Fitting a nanobody to a helix and its neighbouring loops on a DUF2141 protein

What does the binder have to cover here? The surface is a short helix with several loops around it. It carries many acidic side chains, and among them sit greasy ones: leucines, methionines and a phenylalanine. A partner therefore meets negative charge and oily patches side by side.

The target is a DUF2141 domain-containing protein from Alphaproteobacteria, and the sequence shown may be one domain of it. The binder is a nanobody, a single antibody domain that makes contact mainly through three loops, CDR1, CDR2 and CDR3. Structures and changes in binding alike come from a structure prediction model, and nothing here is measured in a laboratory.

Target sequence: MTRSIFYSVLAALAFSAPALADGIALTVEGVRNANGKLLIIVFDDANAFDTLDMTKAVDYAEVPAKQGAVQHEFKALNKGPYAVLALHDENGDQNLNMEGEQLLEGIGASGVPTPEFDTDFAAASVMPGDVSISLYYDK
Starting nanobody: EVQLQASGGGLVQAGGSLRLSCAASRSISNFLLLGWYRQAPGKQRELVASIRFTGRTNYPDSVKGRFAISRDNAENTVYLQMNSLKPEDTAVYYCNTVTATFEQFWGQGTQVTVSS

Predicted structure:
């Protein structure tokens, strides 16, 4: 004796409710020391991100470094998706300092865990809201 | 200031190969990105290859599998190996760099002409 059971398929395609965030609330974690500044750059375009075309960055900031975590808000970035890069410029020269092939300064990207900071726009993409980046140092 | 000098262009038959070179006036090990672009007459300049300081490469679908970017940090030179060339690859090819201060510098172009 088989009963037809009506299953309510509850899968409405849930459109995510639009984020009501005040842009991106960024936390940069794993900051090794308080020397220098963090350089933070935001892109909303894959080609601009993939070629690091600063003329097409949608925002950037220089924020004093402190050990552990640094917070910064990009209040105008309410659309997305975004890719965010963070660099710890420890000596304030806005350079990547190298010792041989070892990177001496921390770098990270949104959307990916350390050490995979070097990625494409799609993998780095985040929507407005709380965003964390972990810095990678090649110690 | 970074000066870039591209060379190695020329005339080649379809299906052939060509290797472009771009010599930099200073060390390339500290640049965030090195790239090759091309511009055919009447078209916008387009990326054909890039390599980041980490070694990550990027290619558009039109050249993926046929073109290879590489670098020689000891010689301050970036290369573009172009294989299986097609007439639509005919263009002026430019190298560029993005420095750690996010500045772009461009080389003079070198003409590549692929005949059928």
């Amino acid at each position: 004796m088989t009963r037809s059971i009506f299953y309510s398929v509850l899968a409405a395609l849930a459109f995510s409710a639009p984020a009501l965030a005040d842009g991106i609330a960024l936390t940069v974690e794993g900051v090794r020391n308080a020397n220098g500044k963090l350089l933070i750059i935001v892109f909303d375009d894959a080609n601009a991100f993939d070629t690091l075309d600063m003329t097409k960055a949608v925002d950037y900031a220089e924020v004093p470094a402190k050990q552990g975590a640094v917070q910064h808000e990009f209040k105008a970035l309410n659309k997305g998706p975004y890719a965010v890069l963070a660099l710890h410029d420890e000596n304030g020269d806005q350079n990547l300092n190298m010792e041989g092939e070892q990177l001496l300064e921390g770098i990270g990207a949104s959307g990916v865990p350390t050490p995979e900071f070097d990625t494409d726009f799609a993998a780095a993409s985040v929507m407005p809201g709380d965003v964390s980046i972990s810095l990678y140092y090649d110690k | 200031e970074v000066q870039l000098q591209a060379s190695g262009g020329g005339l080649v038959q379809a299906g052939g190969s060509l290797r472009l070179s771009c010599a930099a006036s200073r060390s390339i090990s500290n640049f965030l990105l090195l790239g090759w672009y091309r511009q055919a007459p009447g078209k916008q300049r387009e990326l054909v290859a890039s390599i980041r300081f980490t070694g990550r490469t990027n290619y558009p679908d039109s050249v993926k599998g046929r073109f290879a970017i590489s670098r020689d940090n000891a010689e301050n030179t970036v290369y573009l190996q172009m294989n299986s060339l097609k007439p639509e690859d005919t263009a002026v090819y430019y190298c560029n760099t993005v420095t750690a201060t996010f500045e772009q510098f461009w080389g003079q172009g070198t003409q590549v002409t692929v005949s059928s």

Residues are numbered sequentially along each chain, not by an antibody scheme. How does the starting model sit? In CDR1, L32 and L33 lie over the target's T51, L52 and L96. In CDR2, R52 and R56 face the target's D118 and D120, while F53 and T54 lie near its F117. In CDR3, A100, T101 and F102 cover the target's L39, I41, M54, Q94, N95 and L96, and Q104 hydrogen-bonds to its D53. This design is the first baseline, and each step is compared with the baseline of the moment.

What happens if both CDR2 arginines go, with R to F at position 52 and R to T at position 56? R52 hydrogen-bonds to the backbone of the target's F49 and T119 and forms a salt bridge with D118; R56 lies on D118 and T119 and pairs with D120. The double variant is a far poorer predicted binder, and the baseline stays. The model gives no reliable placement for F52 or T56, so new contacts can't be read. Losing two positive charges beside acids probably matters.

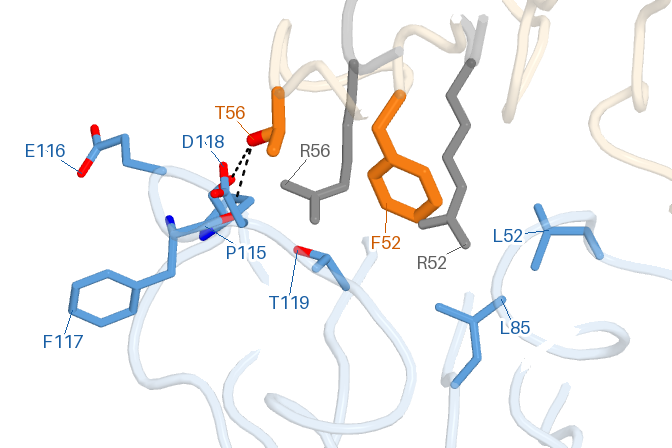
Close-up of R to F at position 52 and R to T at position 56, with the old side chains gray, the new ones orange and the target's residues, among them L52, F117, D118 and T119, blue. The close-ups each come from a single predicted structure, whose polar contacts are dashed; the text follows the consensus of the predictions, so the two can differ.

Can isoleucine serve at two places, L to I at position 33 and R to I at position 56? L33 rests on the target's T51 and L52, and R56 has its salt bridge with D120. Predicted binding is weaker, and the baseline is kept. Neither isoleucine is placed with confidence. The likelier cost is at 56, where an oily side chain can't answer an acid, though the pair doesn't prove it.

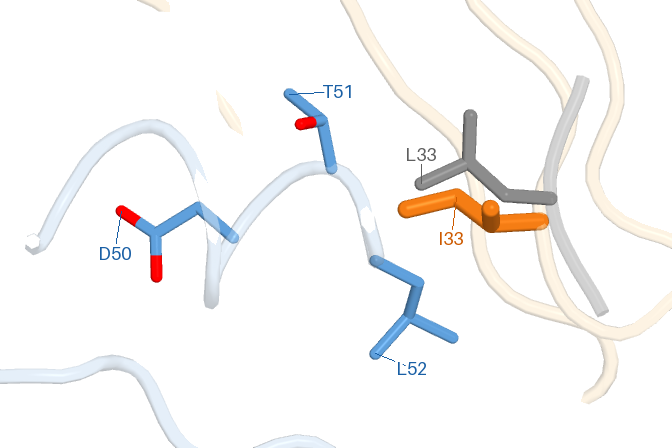
L to I at position 33, near the target's D50, T51 and L52.

What if the neighbouring leucine changes shape, L to I at position 32, while R becomes P at position 56? L32 covers the target's L52 and L96; R56 again pairs with D120. Computed binding goes down by a large margin, so the baseline stands. Again the model commits to no clear arrangement. Proline, like isoleucine, carries no charge for D120, which may be part of the loss.

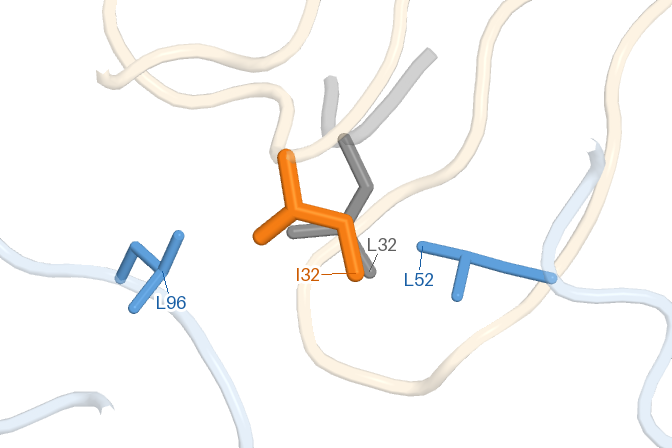
L to I at position 32, near the target's L52 and L96.

Does the sign of the charge matter? Take R to D at position 52 with R to H at position 56, replacing the residues that pair with the target's D118 and D120. The substitutions are predicted to diminish binding severely, and the baseline doesn't move. No dependable contacts emerge for either one. An aspartate at 52 would bring negative charge towards D118, a plausible source of repulsion.

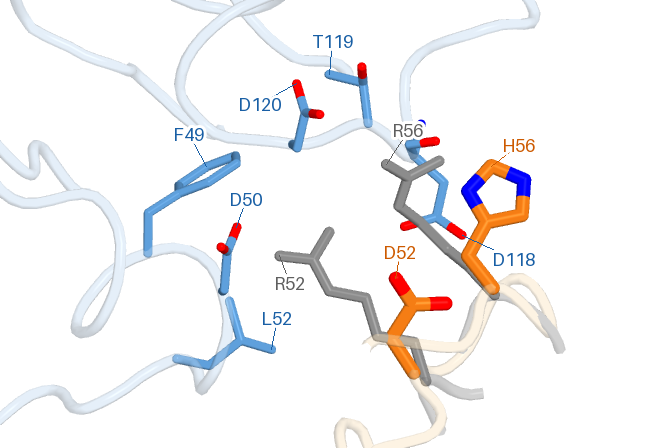
R to D at position 52 and R to H at position 56, laid onto the earlier design's pose, with the target's F49, D50, D118, T119 and D120.

How much rides on the edges, with N to S at position 58 and T to I at position 101? N58 only grazes the target's D50, and T101 rests on Q94. Computed binding hardly moves, and the baseline is retained. S58 still grazes D50, while I101 keeps Q94 and adds L39. Contacts this light at 58, and so little altered at 101, may simply count for little here.

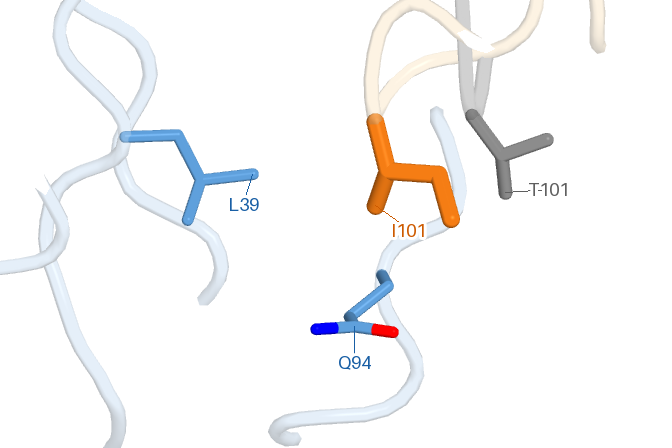
T to I at position 101, near the target's L39 and Q94.

Could the positive charge sit elsewhere? Try L to R at position 33 together with R to G at position 52. L33 lies on the target's T51 and L52, and R52 holds D118 and the backbone of F49 and T119. The result is a poorer predicted binder, so the baseline remains. The new residues have no trustworthy placement. Glycine has no side chain with which to reach D118, so an arginine at 33 probably doesn't make up for it.

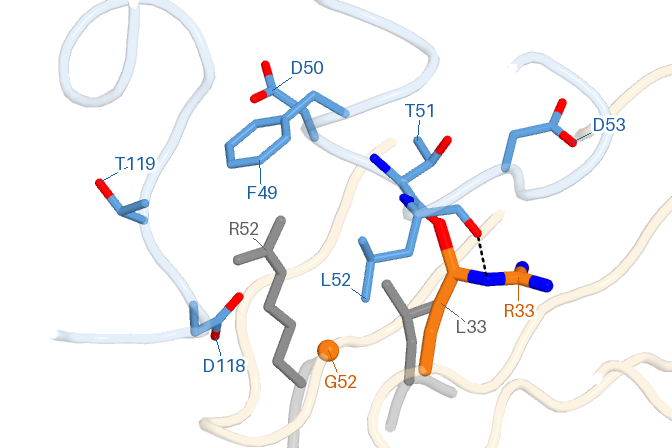
L to R at position 33 and R to G at position 52, with the target's F49, D50, T51, L52 and D118.

What if position 33 turns polar and position 102 trades its ring for a flexible chain, L to S and F to M? L33 touches the target's T51 and L52; F102 lies across L39, I41 and M54. Predicted binding is stronger, and both substitutions enter the baseline. The side chain of S33 hydrogen-bonds to the backbone of T51. M102 keeps only M54, N58 now rests on D50, and T101 lets go of Q94. The new hydrogen bond may help, but the two changes aren't separated.

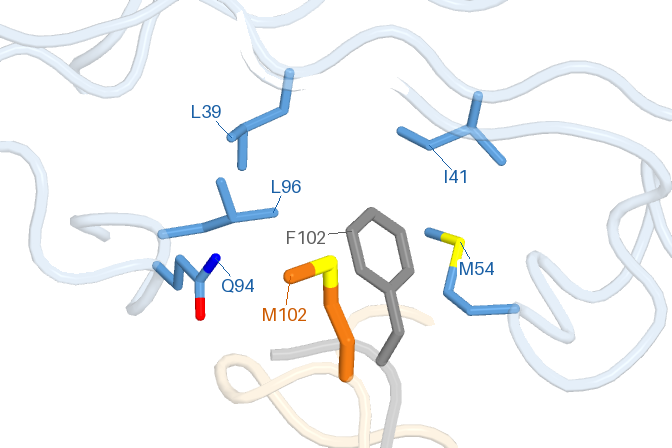
F to M at position 102, near the target's L39, I41, M54, Q94 and L96.

Is any positive side chain enough at position 52? Here R becomes K, and S becomes A at position 50. In this baseline R52 hydrogen-bonds to the backbone of the target's F49, D50 and T119, lies on D50 and L52, and pairs with D118; S50 merely skims D50 and T51. Computed binding goes down, and the baseline holds. K52 keeps D118 and L52 but loses the backbone hydrogen bonds, A50 rests on T51, and T101 regains Q94. Charge alone probably doesn't replace all that arginine does.

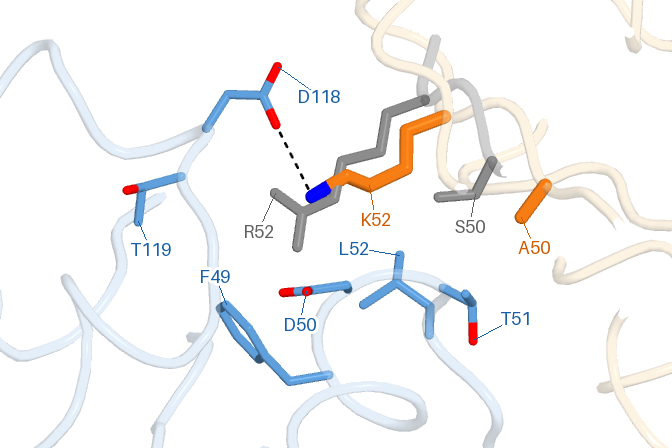
S to A at position 50 and R to K at position 52, with the target's F49, D50, L52, D118 and T119.

What does the ring at position 53 contribute? F becomes G there, and S becomes A at position 29. F53 lies against the target's M98 and L103, while S29 has no steady contact. The pair is a much poorer predicted binder, and the baseline is unchanged. Nothing can be said of new contacts, since the model is unsure of them. Removing a large greasy side chain from a greasy patch is the likelier cause.

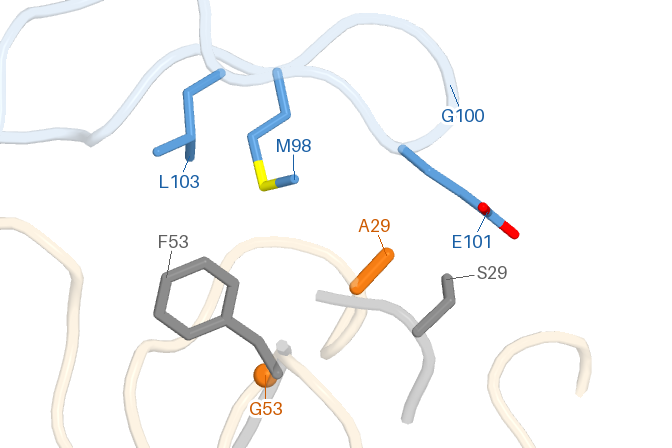
S to A at position 29 and F to G at position 53, with the target's M98, G100, E101 and L103.

How does CDR3 respond to more polar residues, A to E at position 100 and M to H at position 102? A100 shares a backbone-to-backbone hydrogen bond with the target's L96, and M102 rests on M54. The pair is predicted to boost binding by a large margin, and it joins the baseline. E100 only skirts Q94, N95 and L96, and H102 still lies on M54. The whole pose shifts, bringing L32 and F53 onto L52. These contacts don't fully explain so large a gain, nor show which substitution drives it.

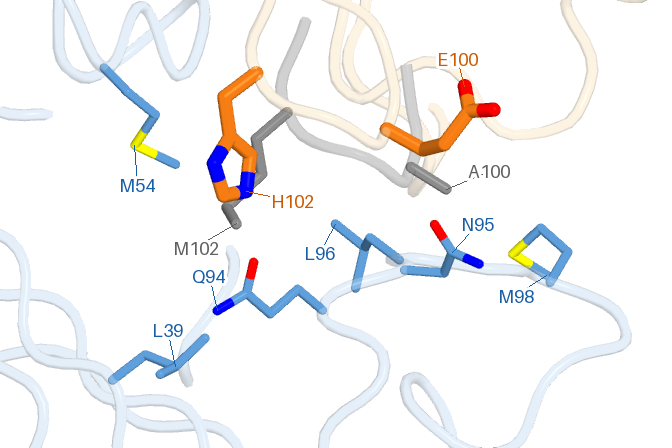
A to E at position 100 and M to H at position 102, with the target's M54, Q94, N95, L96 and M98.

Can an aromatic residue stand in at position 56? This step pairs R to Y there with V to E at position 98. R56 hydrogen-bonds to the backbone of the target's D118, touches T119 and pairs with D120; V98 passes lightly over T51, L52 and D53. Predicted binding is far weaker, and the baseline stays put. Neither newcomer is confidently placed. Tyrosine lacks arginine's charge, and a glutamate near D53 may add repulsion.

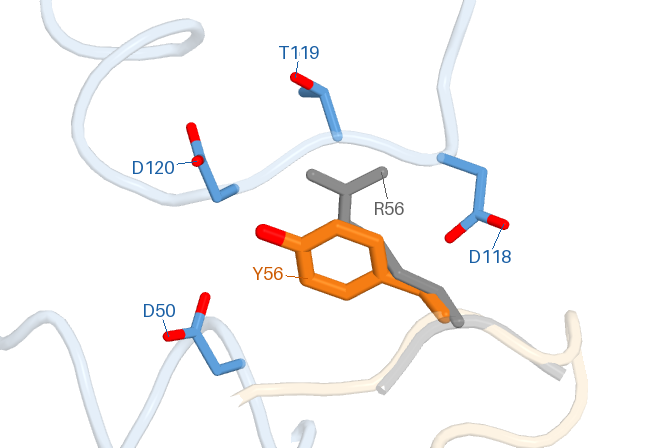
R to Y at position 56, laid onto the earlier design's pose, with the target's D50, D118, T119 and D120.

What if an arginine is lost at one CDR2 position and gained at another, R to L at 52 and T to R at 54? R52 holds the target's D118 and the backbone around it; T54 hydrogen-bonds to D118 and lies on F117. Computed binding falls steeply, so the baseline is kept. The modelled interface is too uncertain to read. The new arginine evidently doesn't rescue the pair, perhaps because it is too large for threonine's place.

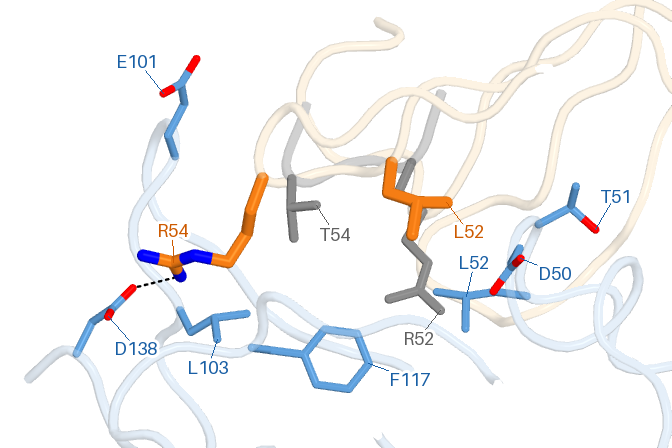
R to L at position 52 and T to R at position 54, with the target's D50, L52, L103, F117 and D118's neighbourhood.

Or could the charge move to position 50, with S to K there and R to Y at 52? S50 brushes the target's D50 and T51, while R52 has its salt bridge with D118. This is a far poorer predicted binder, and the baseline is the same as before. The model offers no firm contacts for K50 or Y52. A lysine nearby probably can't take over arginine's work at 52.

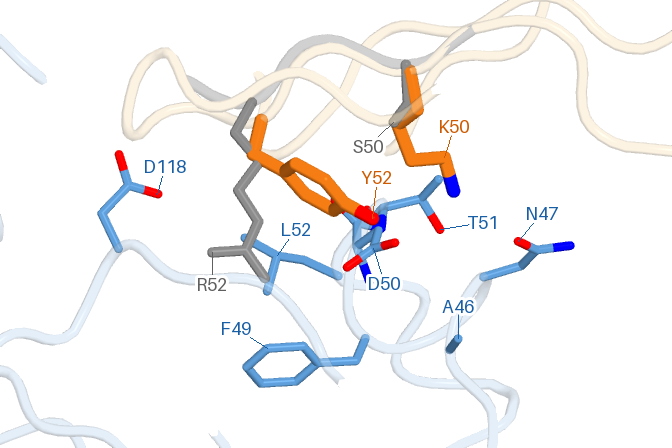
S to K at position 50 and R to Y at position 52, laid onto the earlier design's pose, with the target's N47, F49, D50, T51 and D118.

Would more oily surface help, with L to F at position 32 and T to I at position 54? L32 lies on the target's L52 and L96; T54 touches F117 and hydrogen-bonds to D118. The substitutions are predicted to diminish binding greatly, and the baseline survives. Their positions are left unresolved. Isoleucine can't form threonine's side-chain hydrogen bond, which is one likely cost.

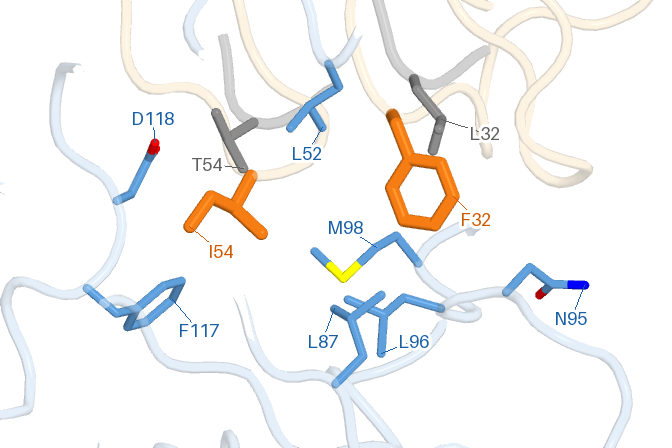
L to F at position 32 and T to I at position 54, with the target's L52, L96, M98, F117 and D118.

Can a longer neighbour cover for a missing arginine? R becomes A at position 56 and N becomes Q at position 58. R56 pairs with the target's D120 and holds D118; N58 rests on D50. Computed binding drops sharply, and the baseline is not replaced. A56 just reaches D118, while Q58 touches D50 and D120. Elsewhere, R52 leaves D50 and Q104 loses its hydrogen bond to T55. Glutamine is polar but uncharged, so it probably can't replace the salt bridge.

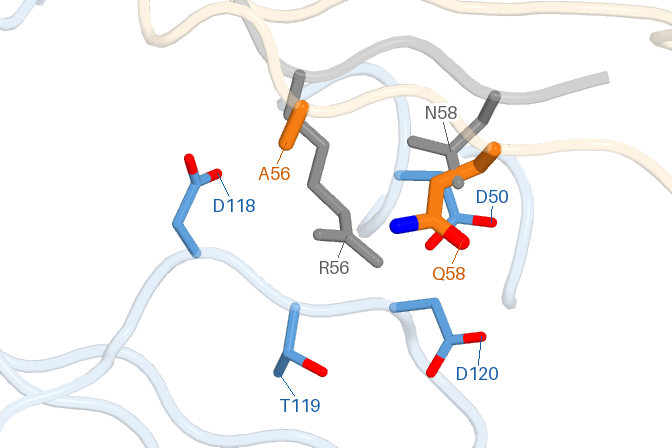
R to A at position 56 and N to Q at position 58, with the target's D50, D118, T119 and D120.

What if leucine takes position 52 again, now with E back to A at position 100? R52 holds D118 and the backbone of F49, D50 and T119 on the target; E100 only skims Q94, N95 and L96. Predicted binding is much weaker, and the baseline carries on. The binder settles into a different pose, with L52 on the target's M54 and A100 near Y60, E62 and Q94. Without its charge, position 52 can't pair with D118, which may help to unseat the pose.

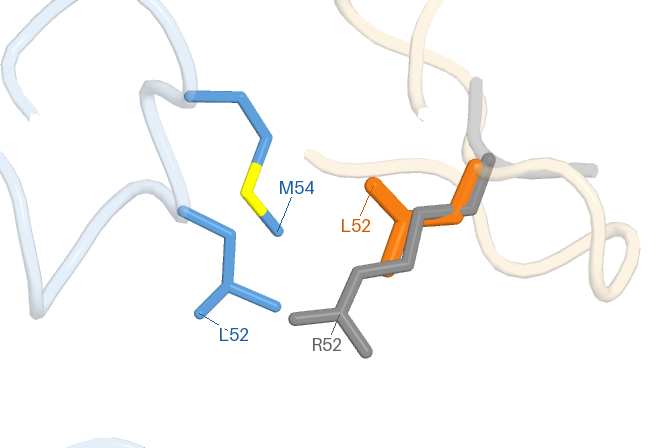
R to L at position 52, with the old binder laid onto the new pose, near the target's L52 and M54.

Is any greasy side chain good enough at positions 32 and 53, with L to I and F to I? L32 covers the target's L52 and L96; F53 spans L52, L96, M98 and L103. The double variant is a far poorer predicted binder, and the baseline is untouched. I32 keeps only L52, and I53 only M98. The smaller side chain at 53 probably covers too little of the oily patch.

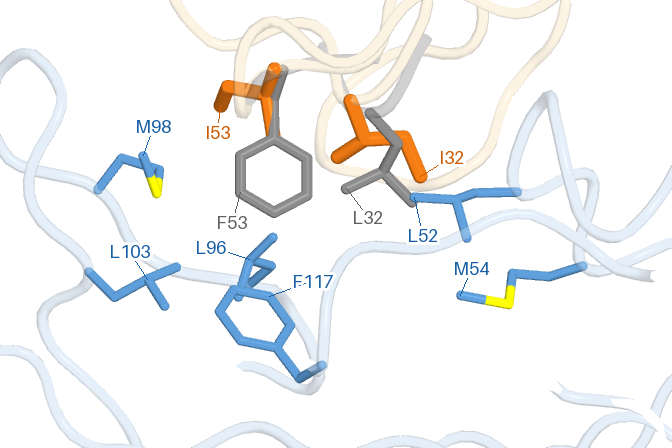
L to I at position 32 and F to I at position 53, with the target's L52, L96, M98, L103 and F117.

How does CDR3 fare with positive charge, E to R at position 100 and Q to K at position 104? E100 makes only light contact with the target's Q94, N95 and L96; Q104 hydrogen-bonds to D53 and T55. Computed binding goes up, and both substitutions join the baseline. The side chain of R100 hydrogen-bonds to the backbone of L96 and lies on M98. K104 forms a salt bridge with D53 and keeps T55, though it sits close to the like-charged K56. The new salt bridge is a likely contributor, but the pair shares the credit.

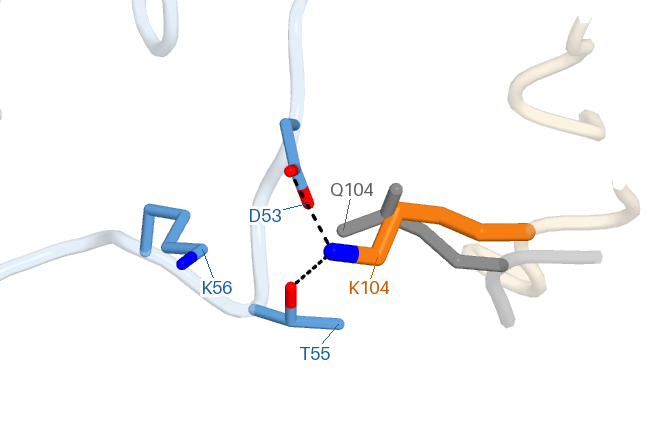
Q to K at position 104, near the target's D53, T55 and K56.

Which design stands at the end? It is this last baseline, a far better predicted binder than the starting nanobody. It differs at four positions: S33, R100, H102 and K104.

Final nanobody: EVQLQASGGGLVQAGGSLRLSCAASRSISNFLSLGWYRQAPGKQRELVASIRFTGRTNYPDSVKGRFAISRDNAENTVYLQMNSLKPEDTAVYYCNTVTRTHEKFWGQGTQVTVSS

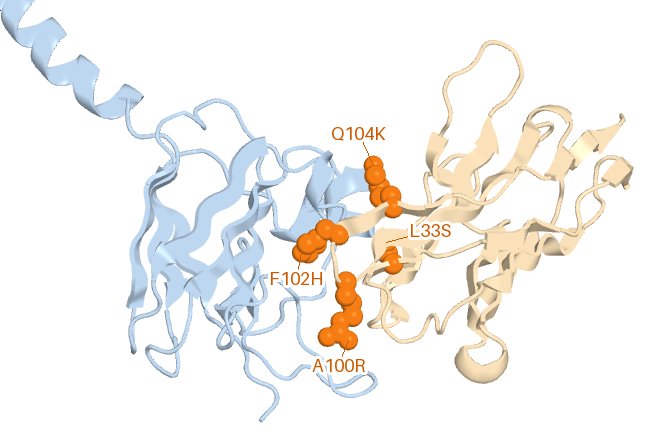
The whole final complex, with the target pale blue, the binder pale orange and the side chains that differ from the start shown as orange spheres.

So what does this target want from a binder? The predictions favor arginine at 52 and 56, facing the acidic D118 and its surroundings. Every replacement tried at either position comes out worse, even lysine at 52, though each came with a second substitution. They also favor a large aromatic at 53 over the target's L52, L96, M98, L103 and F117, and leucine at 32 on L52. Threonine at 54, small and able to hydrogen-bond to D118, looks worth keeping. These three also rest on paired tests.

At 33, a small polar serine fits the model well beside T51. In CDR3, arginine at 100, histidine at 102 on M54 and lysine at 104 opposite D53 belong to the best predicted design, but their separate shares are unknown. The edges seem more tolerant: serine at 58 and isoleucine at 101 together change almost nothing.

What do the predictions advise against? Removing the CDR2 arginines, or hoping that a positive charge at 33, 50 or 54 will replace the one at 52. Trimming the ring at 53. Bringing acidic residues towards the target's own acids, as with aspartate at 52 or glutamate at 98, is also unpromising, though neither was tried alone.